# Fitting a minibinder to a CoA-binding domain protein

A protein surface that mixes greasy side chains with exposed backbone poses two chemical problems at once. A binder must cover the nonpolar patches closely, yet supply hydrogen-bond partners for the polar groups it shuts away from water. The site considered here, on a CoA-binding domain-containing protein from a Candidatus Lokiarchaeota archaeon, is such a surface.

Target sequence: MEARNEEMSFERLFKPKNVLIYDAKPKISFFVDGFIRQGYNLENLYLVSTKVEELLGIKCVKSVDDVPVDSIDLVILSVRRDDLIKELSDLLSRKTIKFIHIFTAGTGEFDEKGAIIEKEIKEILNAYPLTRSIGPNCMGLYCPQGNIAYYSSFPTENENR

Starting minibinder, 66 residues: MIFLEFILRVKGYTFELKLSEDDGKRSKLEIKVKKNGEVIFYMVNENVSDETLELARDLKDYLAKQ

The two are predicted to dock like this:
Amino acid sequence: MEARNEEMSFERLFKPKNVLIYDAKPKISFFVDGFIRQGYNLENLYLVSTKVEELLGIKCVKSVDDVPVDSIDLVILSVRRDDLIKELSDLLSRKTIKFIHIFTAGTGEFDEKGAIIEKEIKEILNAYPLTRSIGPNCMGLYCPQGNIAYYSSFPTENENR
Amino acid sequence: MIFLEFILRVKGYTFELKLSEDDGKRSKLEIKVKKNGEVIFYMVNENVSDETLELARDLKDYLAKQ
Repeated sequence: MEARNEEMSFERLFKPKNVLIYDAKPKISFFVDGFIRQGYNLENLYLVSTKVEELLGIKCVKSVDDVPVDSIDLVILSVRRDDLIKELSDLLSRKTIKFIHIFTAGTGEFDEKGAIIEKEIKEILNAYPLTRSIGPNCMGLYCPQGNIAYYSSFPTENENR
Repeated sequence: MIFLEFILRVKGYTFELKLSEDDGKRSKLEIKVKKNGEVIFYMVNENVSDETLELARDLKDYLAKQ
């Protein structure tokens, strides 16, 4: 209650102390490449993957439970649409999360199933008022002060220097 | 096509929000924040949700108070 009525602090979005990517896989390796090229402290970048044991030289763990921190400033959620509700709910039950970037597409903008999924996302997030979501179908974030630029069309350097 | 562009300038921050149509089919939400002419935050959503719009409003209010 009090967190929903407090001024939202965006410091942890601009400069996330840690980042979790789930599900890390070759298809989204450009996310990881973005963190590497930006000079993000890779000790604070966690990859969970059902597909691979490492991505671009960074080791993956197989379960969210294997991520060694209880609080995560930024989660990038790239699971399949059909898995989104289950994985989102499970993730929120296991970790304290400030911001979730939902990369998954095909929600309310495509069809009736997508609209149901988007409604279910809102219902899940109502139980976690301290967590803010971006997306679904968010392409990425560019925030150079925090060493963040992980969509392939974003520059790895400051765009407006 | 841009349907809406909102710009706020306060204390050296510029908050820009654009709602547009990409490829004639989908609404696109872009948020760009500058500080002293330098981009410090940019995001693009190819979906416009109430939750993301509310987050954008909260970000605007946050910057106005810095």

All structures below were computed, so every effect on binding is a prediction rather than a measurement.

In the starting model, the binder's fourth strand paired with the target backbone at Met139 and Tyr142. The following loop met target Asn137, and the binder's helix lay across target Phe10, Phe14 and Ile134. Each variant was made from, and compared with, the best design so far.

## R26S + N45L

Binder Arg26, in a loop, had no lasting contact with the target. Asn45, on the fourth strand, hydrogen-bonded to the backbone of target Pro136 and touched Cys138. The predicted verdict on R26S + N45L was essentially unchanged binding, and the starting design was kept.

Ser26 made no contact, while Leu45 still touched Cys138 but could not hydrogen-bond. Binder Ser49 and Thr52 lost their bonds to target Gly135, and binder Met43 gained contact with target Cys138 and Leu141. Added nonpolar contact may have offset the polar losses.

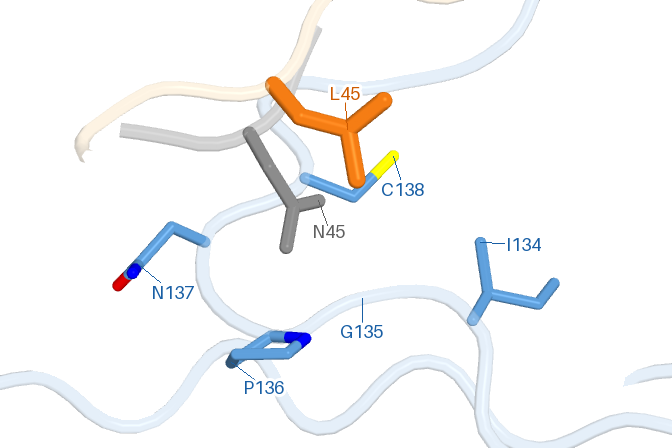
N45L near target Gly135, Pro136 and Cys138, with the old side chain gray, the new one orange and target residues blue. The close-ups each come from a single predicted structure, whose polar contacts are dashed; the text counts only contacts that most of the models share.

## N45E + Y62W

Asn45 was changed again, together with helix residue Tyr62, which lay against target Met8 and Phe10. Our model suggested that N45E + Y62W enhanced recognition of the target, and both changes were carried forward.

Glu45 hydrogen-bonded to the backbone of target Gly135 and lay along Asn137 and Cys138. Trp62 met target Phe10 and Phe14. The longer polar side chain may have fitted the loop better, and the larger ring may have covered the aromatic patch better, but neither change was tested alone.

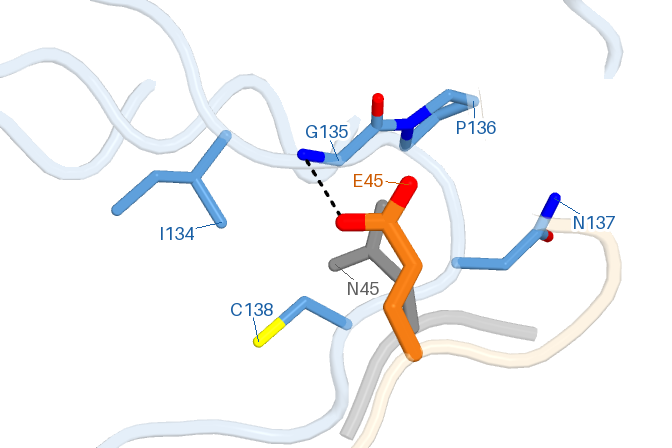
N45E beside the target stretch from Ile134 to Cys138.

## S49A

Binder Ser49, in the loop before the helix, hydrogen-bonded to the backbone of target Gly135. S49A was annotated as affinity-neutral in the prediction and was not adopted.

Ala49 only grazed Gly135, while binder Trp62 gained a hydrogen bond to the backbone of target Met8. The serine's bond appeared dispensable, perhaps because binder Glu45 and Thr52 also engaged Gly135.

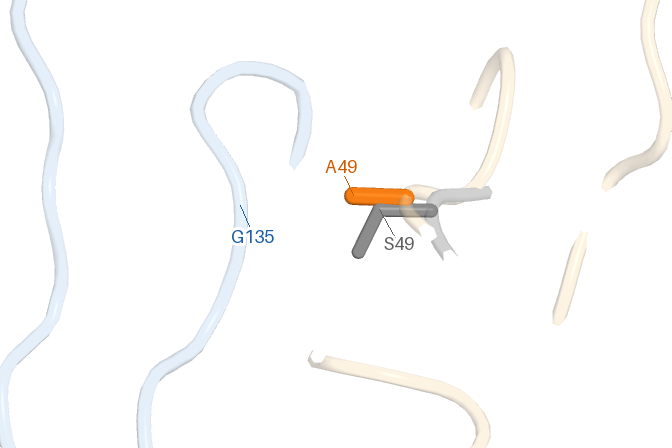
S49A next to target Gly135.

## E51Y

Glu51, early in the binder's helix, rested against target Lys122. Given E51Y, predicted binding rose, and this variant became the best design so far.

Tyr51 contacted target Ile121, Leu125, Ser133, Ile134 and Gly135. An aromatic ring can cover such a largely nonpolar patch as a carboxylate cannot, which probably explained the gain. Elsewhere, binder Arg26 formed a salt bridge with target Glu118, and Ser49 released Gly135.

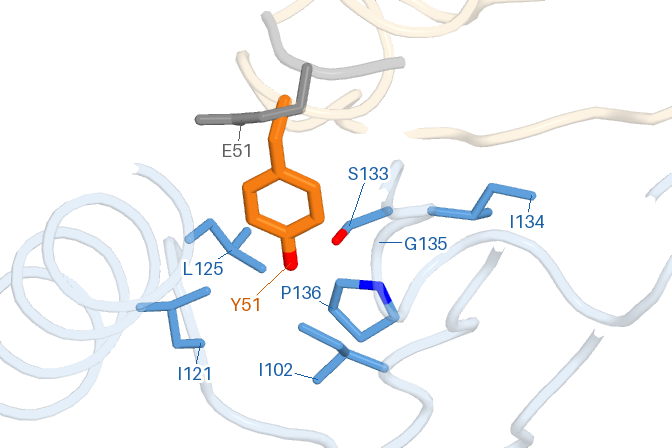
E51Y among target Ile121, Leu125, Ser133, Ile134 and Gly135.

## F41Y

Phe41, on the binder's fourth strand, sat among target Leu13, Phe14, Leu141 and Cys143. In the computed comparison, F41Y weakened binding, so phenylalanine stayed.

Tyr41 had the same neighbors, but binder Arg26 lost its salt bridge and Glu46 lost its backbone pairing with target Asn137. A hydroxyl is costly to bury without a partner, and it may have crowded this greasy pocket enough to shift the binder.

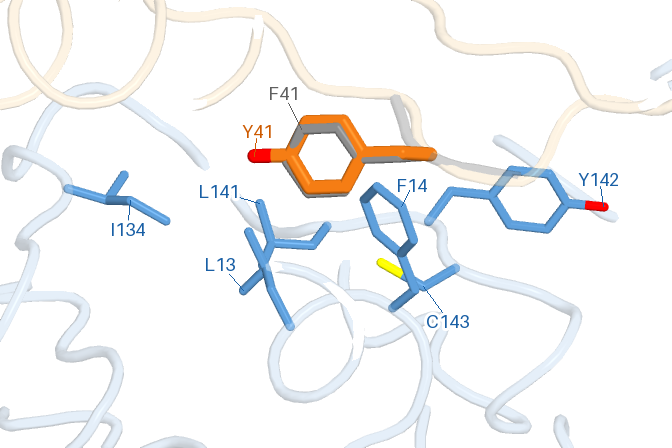
F41Y surrounded by target Leu13, Phe14, Leu141 and Cys143.

## N47D

Binder loop residue Asn47 only brushed target Asn137. The N47D variant's predicted affinity was maintained, and the change was set aside.

Asp47 made the same glancing contact. This position was probably exposed enough for water to accommodate either an amide or a carboxylate.

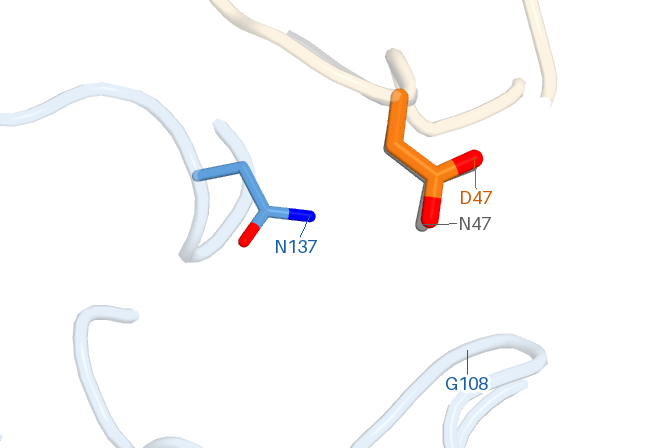
N47D near target Gly108 and Asn137.

## K25R + N47D

N47D, at the fringe of target Asn137, was next combined with a change at Lys25, a binder loop residue with no persistent target contact. The modeled verdict on K25R + N47D was unchanged binding, and neither was retained.

Arg25 found no partner, and Asp47 again only skimmed Asn137, leaving the interface much as it was.

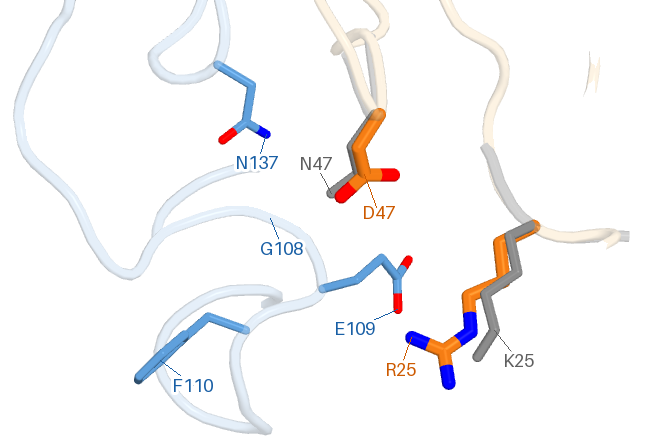
N47D and K25R with target Gly108, Glu109, Phe110 and Asn137.

## K25R

Here the unengaged Lys25 was changed alone. Our model suggested that K25R did not appreciably affect recognition, so lysine remained.

Arg25 kept the positive charge but formed no steady salt bridge with nearby target Glu109 or Asp111. Mere proximity to acidic residues seemed to offer little.

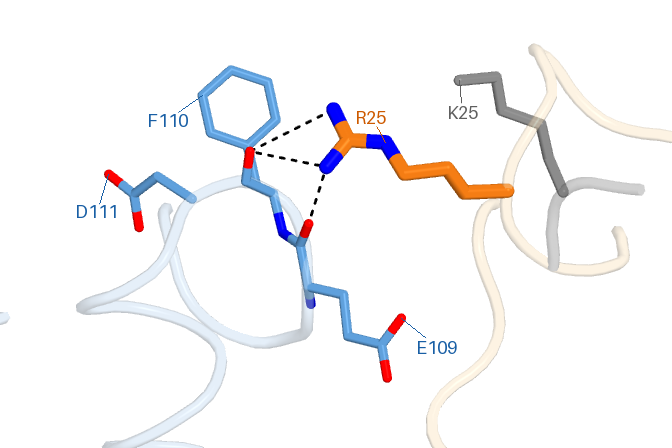
K25R near target Glu109, Phe110 and Asp111.

## V39I

Val39, on the binder's fourth strand, leaned against target Tyr142. The computed annotation for V39I was affinity-neutral, and valine was kept.

Ile39 touched the same tyrosine. Both side chains are beta-branched and suit a strand, and the extra carbon reached no new partner.

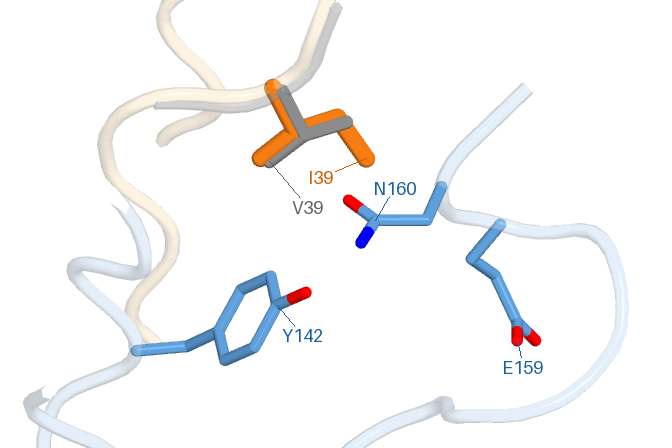
V39I with target Tyr142, Glu159 and Asn160.

## T14V

Thr14 lay on the binder's second strand, away from the target. With T14V, predicted binding stayed level, and the change was not taken up.

Val14 was equally remote, so trading a hydroxyl for a methyl had no direct bearing on the interface. Binder Tyr42 gained contact with target Phe154, without evident benefit.

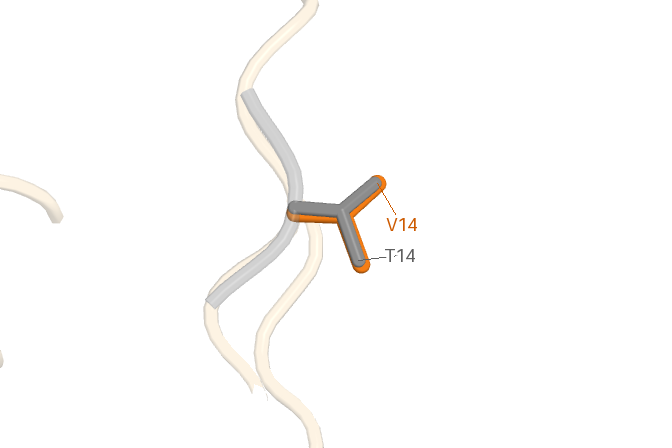
T14V, with no target residue close enough to be drawn.

## V39I + N47D

This variant changed both Val39, beside target Tyr142, and Asn47, at the edge of target Asn137. The pair was predicted to leave binding about the same and was not carried forward.

Ile39 preserved the tyrosine contact. Asp47 now approached the similarly negative target Glu109, but any repulsion was apparently too weak to matter.

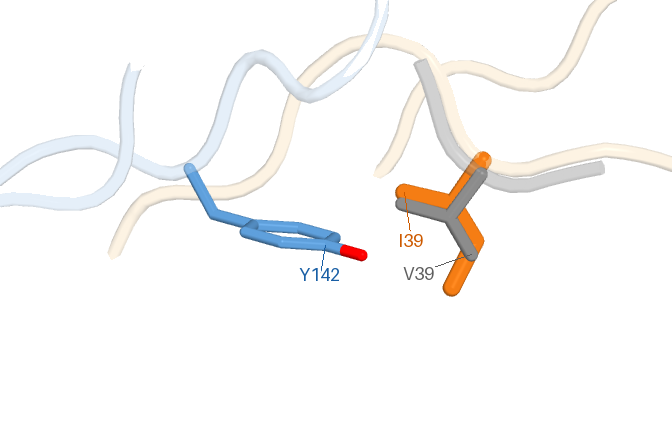
V39I against target Tyr142.

## K34Y + L55F

Lys34, on the binder's third strand, did not engage the target, whereas helix residue Leu55 contacted target Phe10, Phe99, Arg132 and Ile134. The K34Y + L55F variant's modeled affinity held steady, and the best design so far stood.

Tyr34 made no contact. Phe55 reached target Leu13 but gave up Arg132, which looked like an even exchange. Binder Asp50 lost a salt bridge with target Lys122 and moved near Glu118, gaining a backbone hydrogen bond but facing another negative charge.

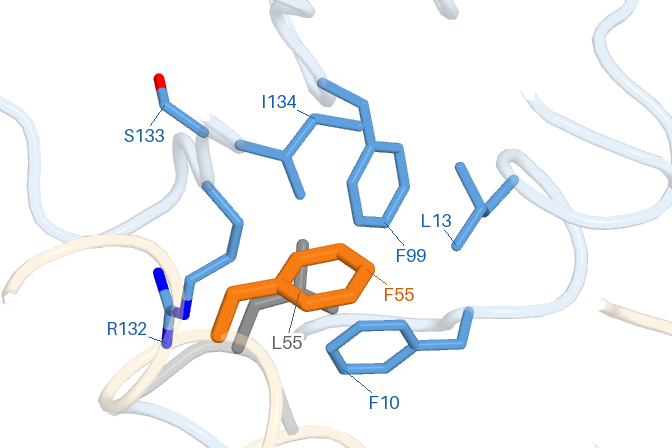
L55F among target Phe10, Leu13, Phe99 and Ile134.

## K25R + L55F

The change at Leu55, in its pocket by target Phe10 and Ile134, was paired with one at the free Lys25. The predicted verdict on K25R + L55F was little change in binding, so neither was adopted.

Arg25 just reached target Glu109, and Phe55 again traded Arg132 for Leu13. Binder Ser49 regained its bond to target Gly135, while Asp50 sat near the acidic Glu118. These small shifts may have canceled.

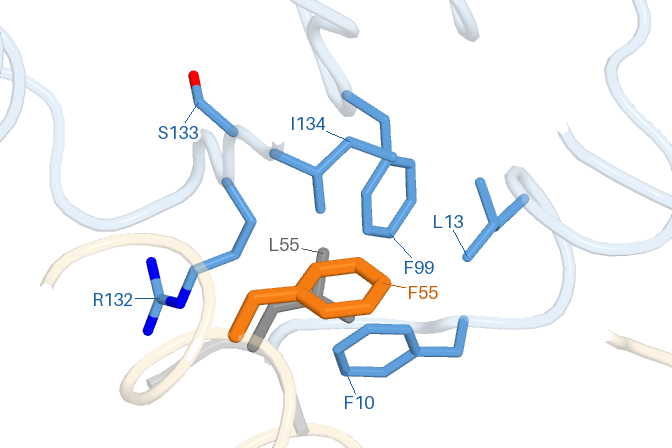
L55F with target Phe10, Leu13, Phe99 and Arg132.

## L55F

Leu55, nestled against target Phe10, Phe99, Arg132 and Ile134, was then changed alone. Our model suggested that L55F made little difference to recognition, and leucine was retained.

Phe55 took the same contacts as before. Binder Glu54 replaced Asp50 as the salt-bridge partner of target Lys122, and Ser49 and Tyr51 bonded to the Gly135 backbone, while Trp62 lost its bond to target Met8. The pocket seemed to accept a larger hydrophobic side chain without rewarding it.

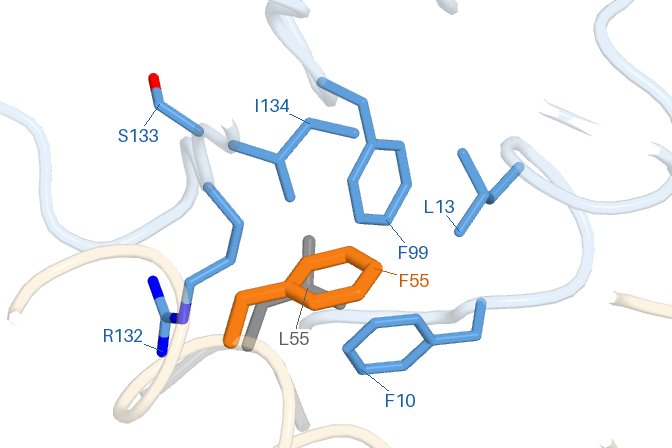
L55F beside target Phe10, Leu13, Phe99 and Ile134.

## R26Q

In the best design so far, binder Arg26 formed a salt bridge with target Glu118. R26Q was annotated as affinity-reducing in the prediction, and arginine stayed.

Gln26, shorter and uncharged, made no lasting contact, and binder Thr52 slipped off target Ile134. New hydrogen bonds from binder Glu45 and Asn47 to target Asn137 did not compensate. The lost charge pair was the likely cause; serine had been tolerated here earlier, but in a design that lacked the bridge.

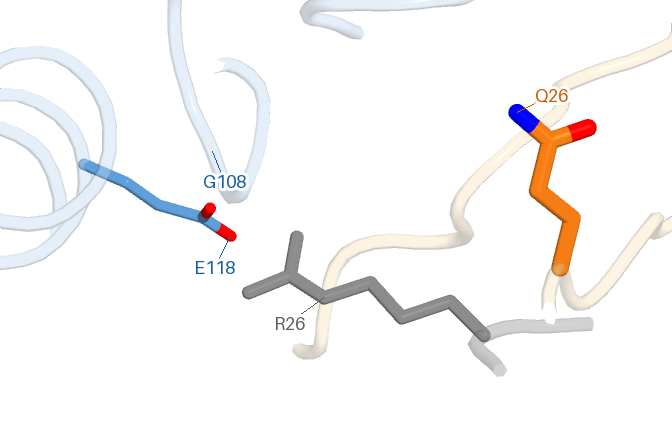
R26Q near target Gly108 and Glu118.

## E46I + T52I

Binder loop residue Glu46 hydrogen-bonded through its backbone to target Asn137. Thr52, in the helix, touched target Ile134 and bonded to the Gly135 backbone. Given E46I + T52I, predicted binding dropped, and both were discarded.

Ile46 rested on target Met139 without the Asn137 bonds, and Ile52 no longer engaged the target. Binder Glu45 lost Gly135 and Arg26 lost Glu118, although Val44 paired with the Met139 backbone. The two bulky, branched residues probably disturbed the polar fit along this loop, but their separate roles were not resolved.

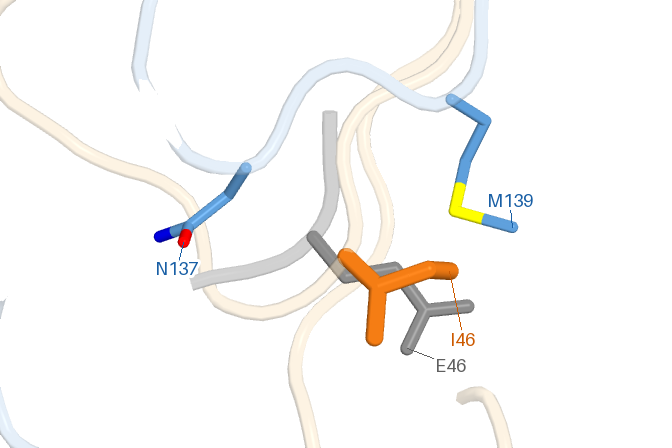
E46I with target Asn137 and Met139.

## Y42M + L55R

Binder Tyr42 paired backbone to backbone with target Tyr142 and also lay against it. Leu55 occupied the pocket by target Phe10, Phe99 and Ile134. Y42M + L55R was predicted to weaken binding greatly and was rejected.

Met42 preserved the strand pairing and touched target Tyr142 and Pro155. Arg55 lost all of leucine's contacts and only grazed target Ser133, and the binder's salt bridges to Glu118 and Lys122 disappeared. A positive charge in a greasy pocket beside target Arg132 was the more plausible culprit, although neither change was isolated.

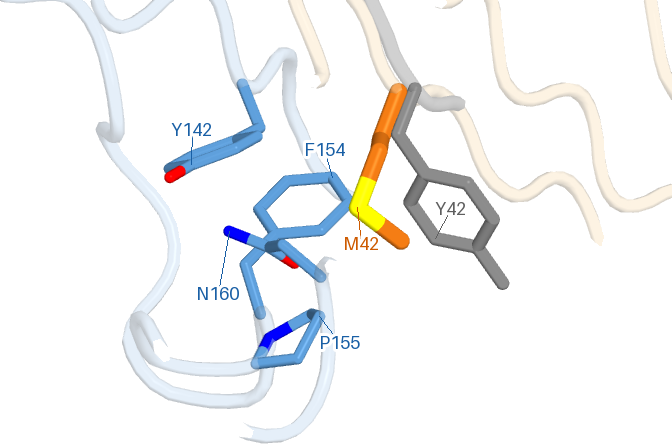
Y42M with target Tyr142, Phe154 and Pro155.

## L59I

Leu59, in the binder's helix, contacted target Phe10 and Phe14. The L59I variant's predicted affinity decreased, so leucine was kept.

Ile59 touched only Phe10. Binder Tyr51 also lost target Ile134, Arg26 lost Glu118, and Glu45 switched its hydrogen bond from Gly135 to Asn137. Branching nearer the backbone probably left isoleucine unable to span both rings and altered how the helix sat.

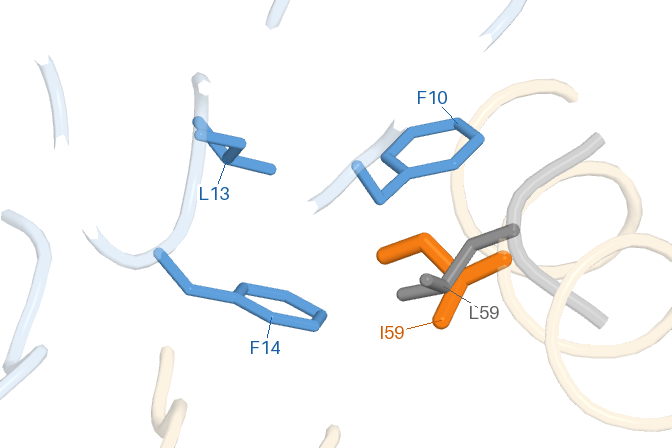
L59I against target Phe10, Leu13 and Phe14.

## T14V + L55F

This variant changed the remote Thr14 together with Leu55, the neighbor of target Phe10, Phe99, Arg132 and Ile134. The computed verdict on T14V + L55F was essentially unchanged binding, and neither was kept.

Val14 stayed clear of the target, and Phe55 once more exchanged Arg132 for Leu13. Binder Glu54 again took over target Lys122 from Asp50. The pair behaved much like L55F alone.

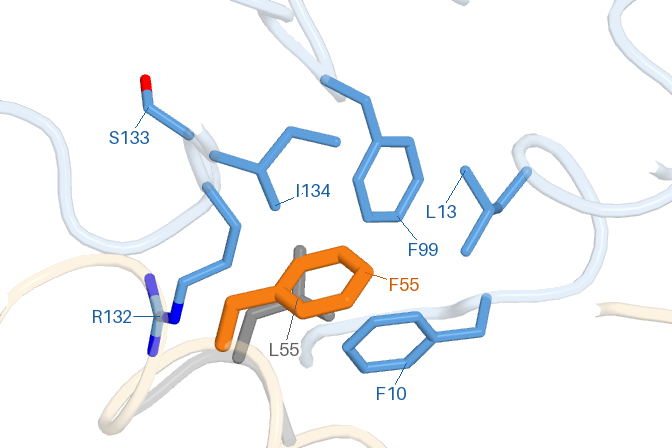
L55F with target Phe10, Leu13, Phe99 and Ile134 nearby.

## The final design

The best design overall carried N45E + E51Y + Y62W. It was predicted to bind far better than the starting design, and its interface was modeled with confidence.

Final sequence: MIFLEFILRVKGYTFELKLSEDDGKRSKLEIKVKKNGEVIFYMVEENVSDYTLELARDLKDWLAKQ

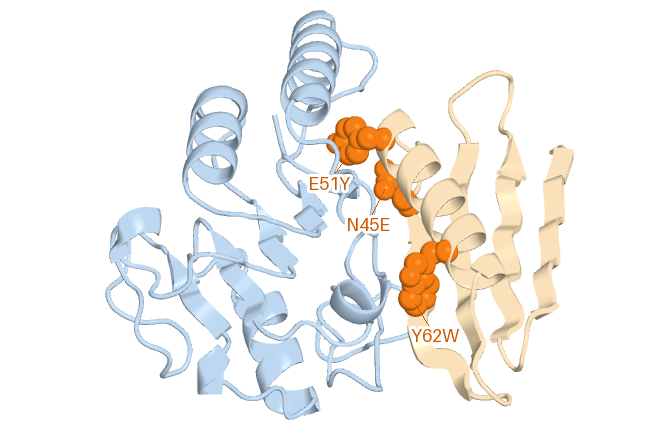
The final complex, with the target pale blue, the binder pale orange and the side chains that differ from the start as orange spheres.

## What this target wants from a binder

The predictions favor well-fitted nonpolar side chains at the center of the interface. On the binder, that means phenylalanine at 41 among target Leu13, Phe14 and Leu141, leucine or phenylalanine at 55 against Phe10 and Ile134, and leucine at 59 across Phe10 and Phe14. Tyrosine at 51, covering target Ile121 and Leu125, gave the only predicted gain traceable to a single change. Tryptophan at 62 and glutamate at 45 were favored as a pair.

Around this core, the models favor keeping the binder's polar anchors: the backbone pairing of position 42 with target Tyr142, Glu45, Glu46 and Thr52 along the Gly135 to Asn137 loop, and Arg26 opposite target Glu118. Binder positions 14, 25, 34, 39, 47 and 49 tolerated the changes tried but offered no predicted gain.

The predictions argue against a hydroxyl on the ring at 41, beta-branching at 59 and loss of the charge at 26 once its salt bridge has formed. Less certainly, because the changes came in pairs, they also disfavor a charge at 55 and isoleucines at 46 and 52.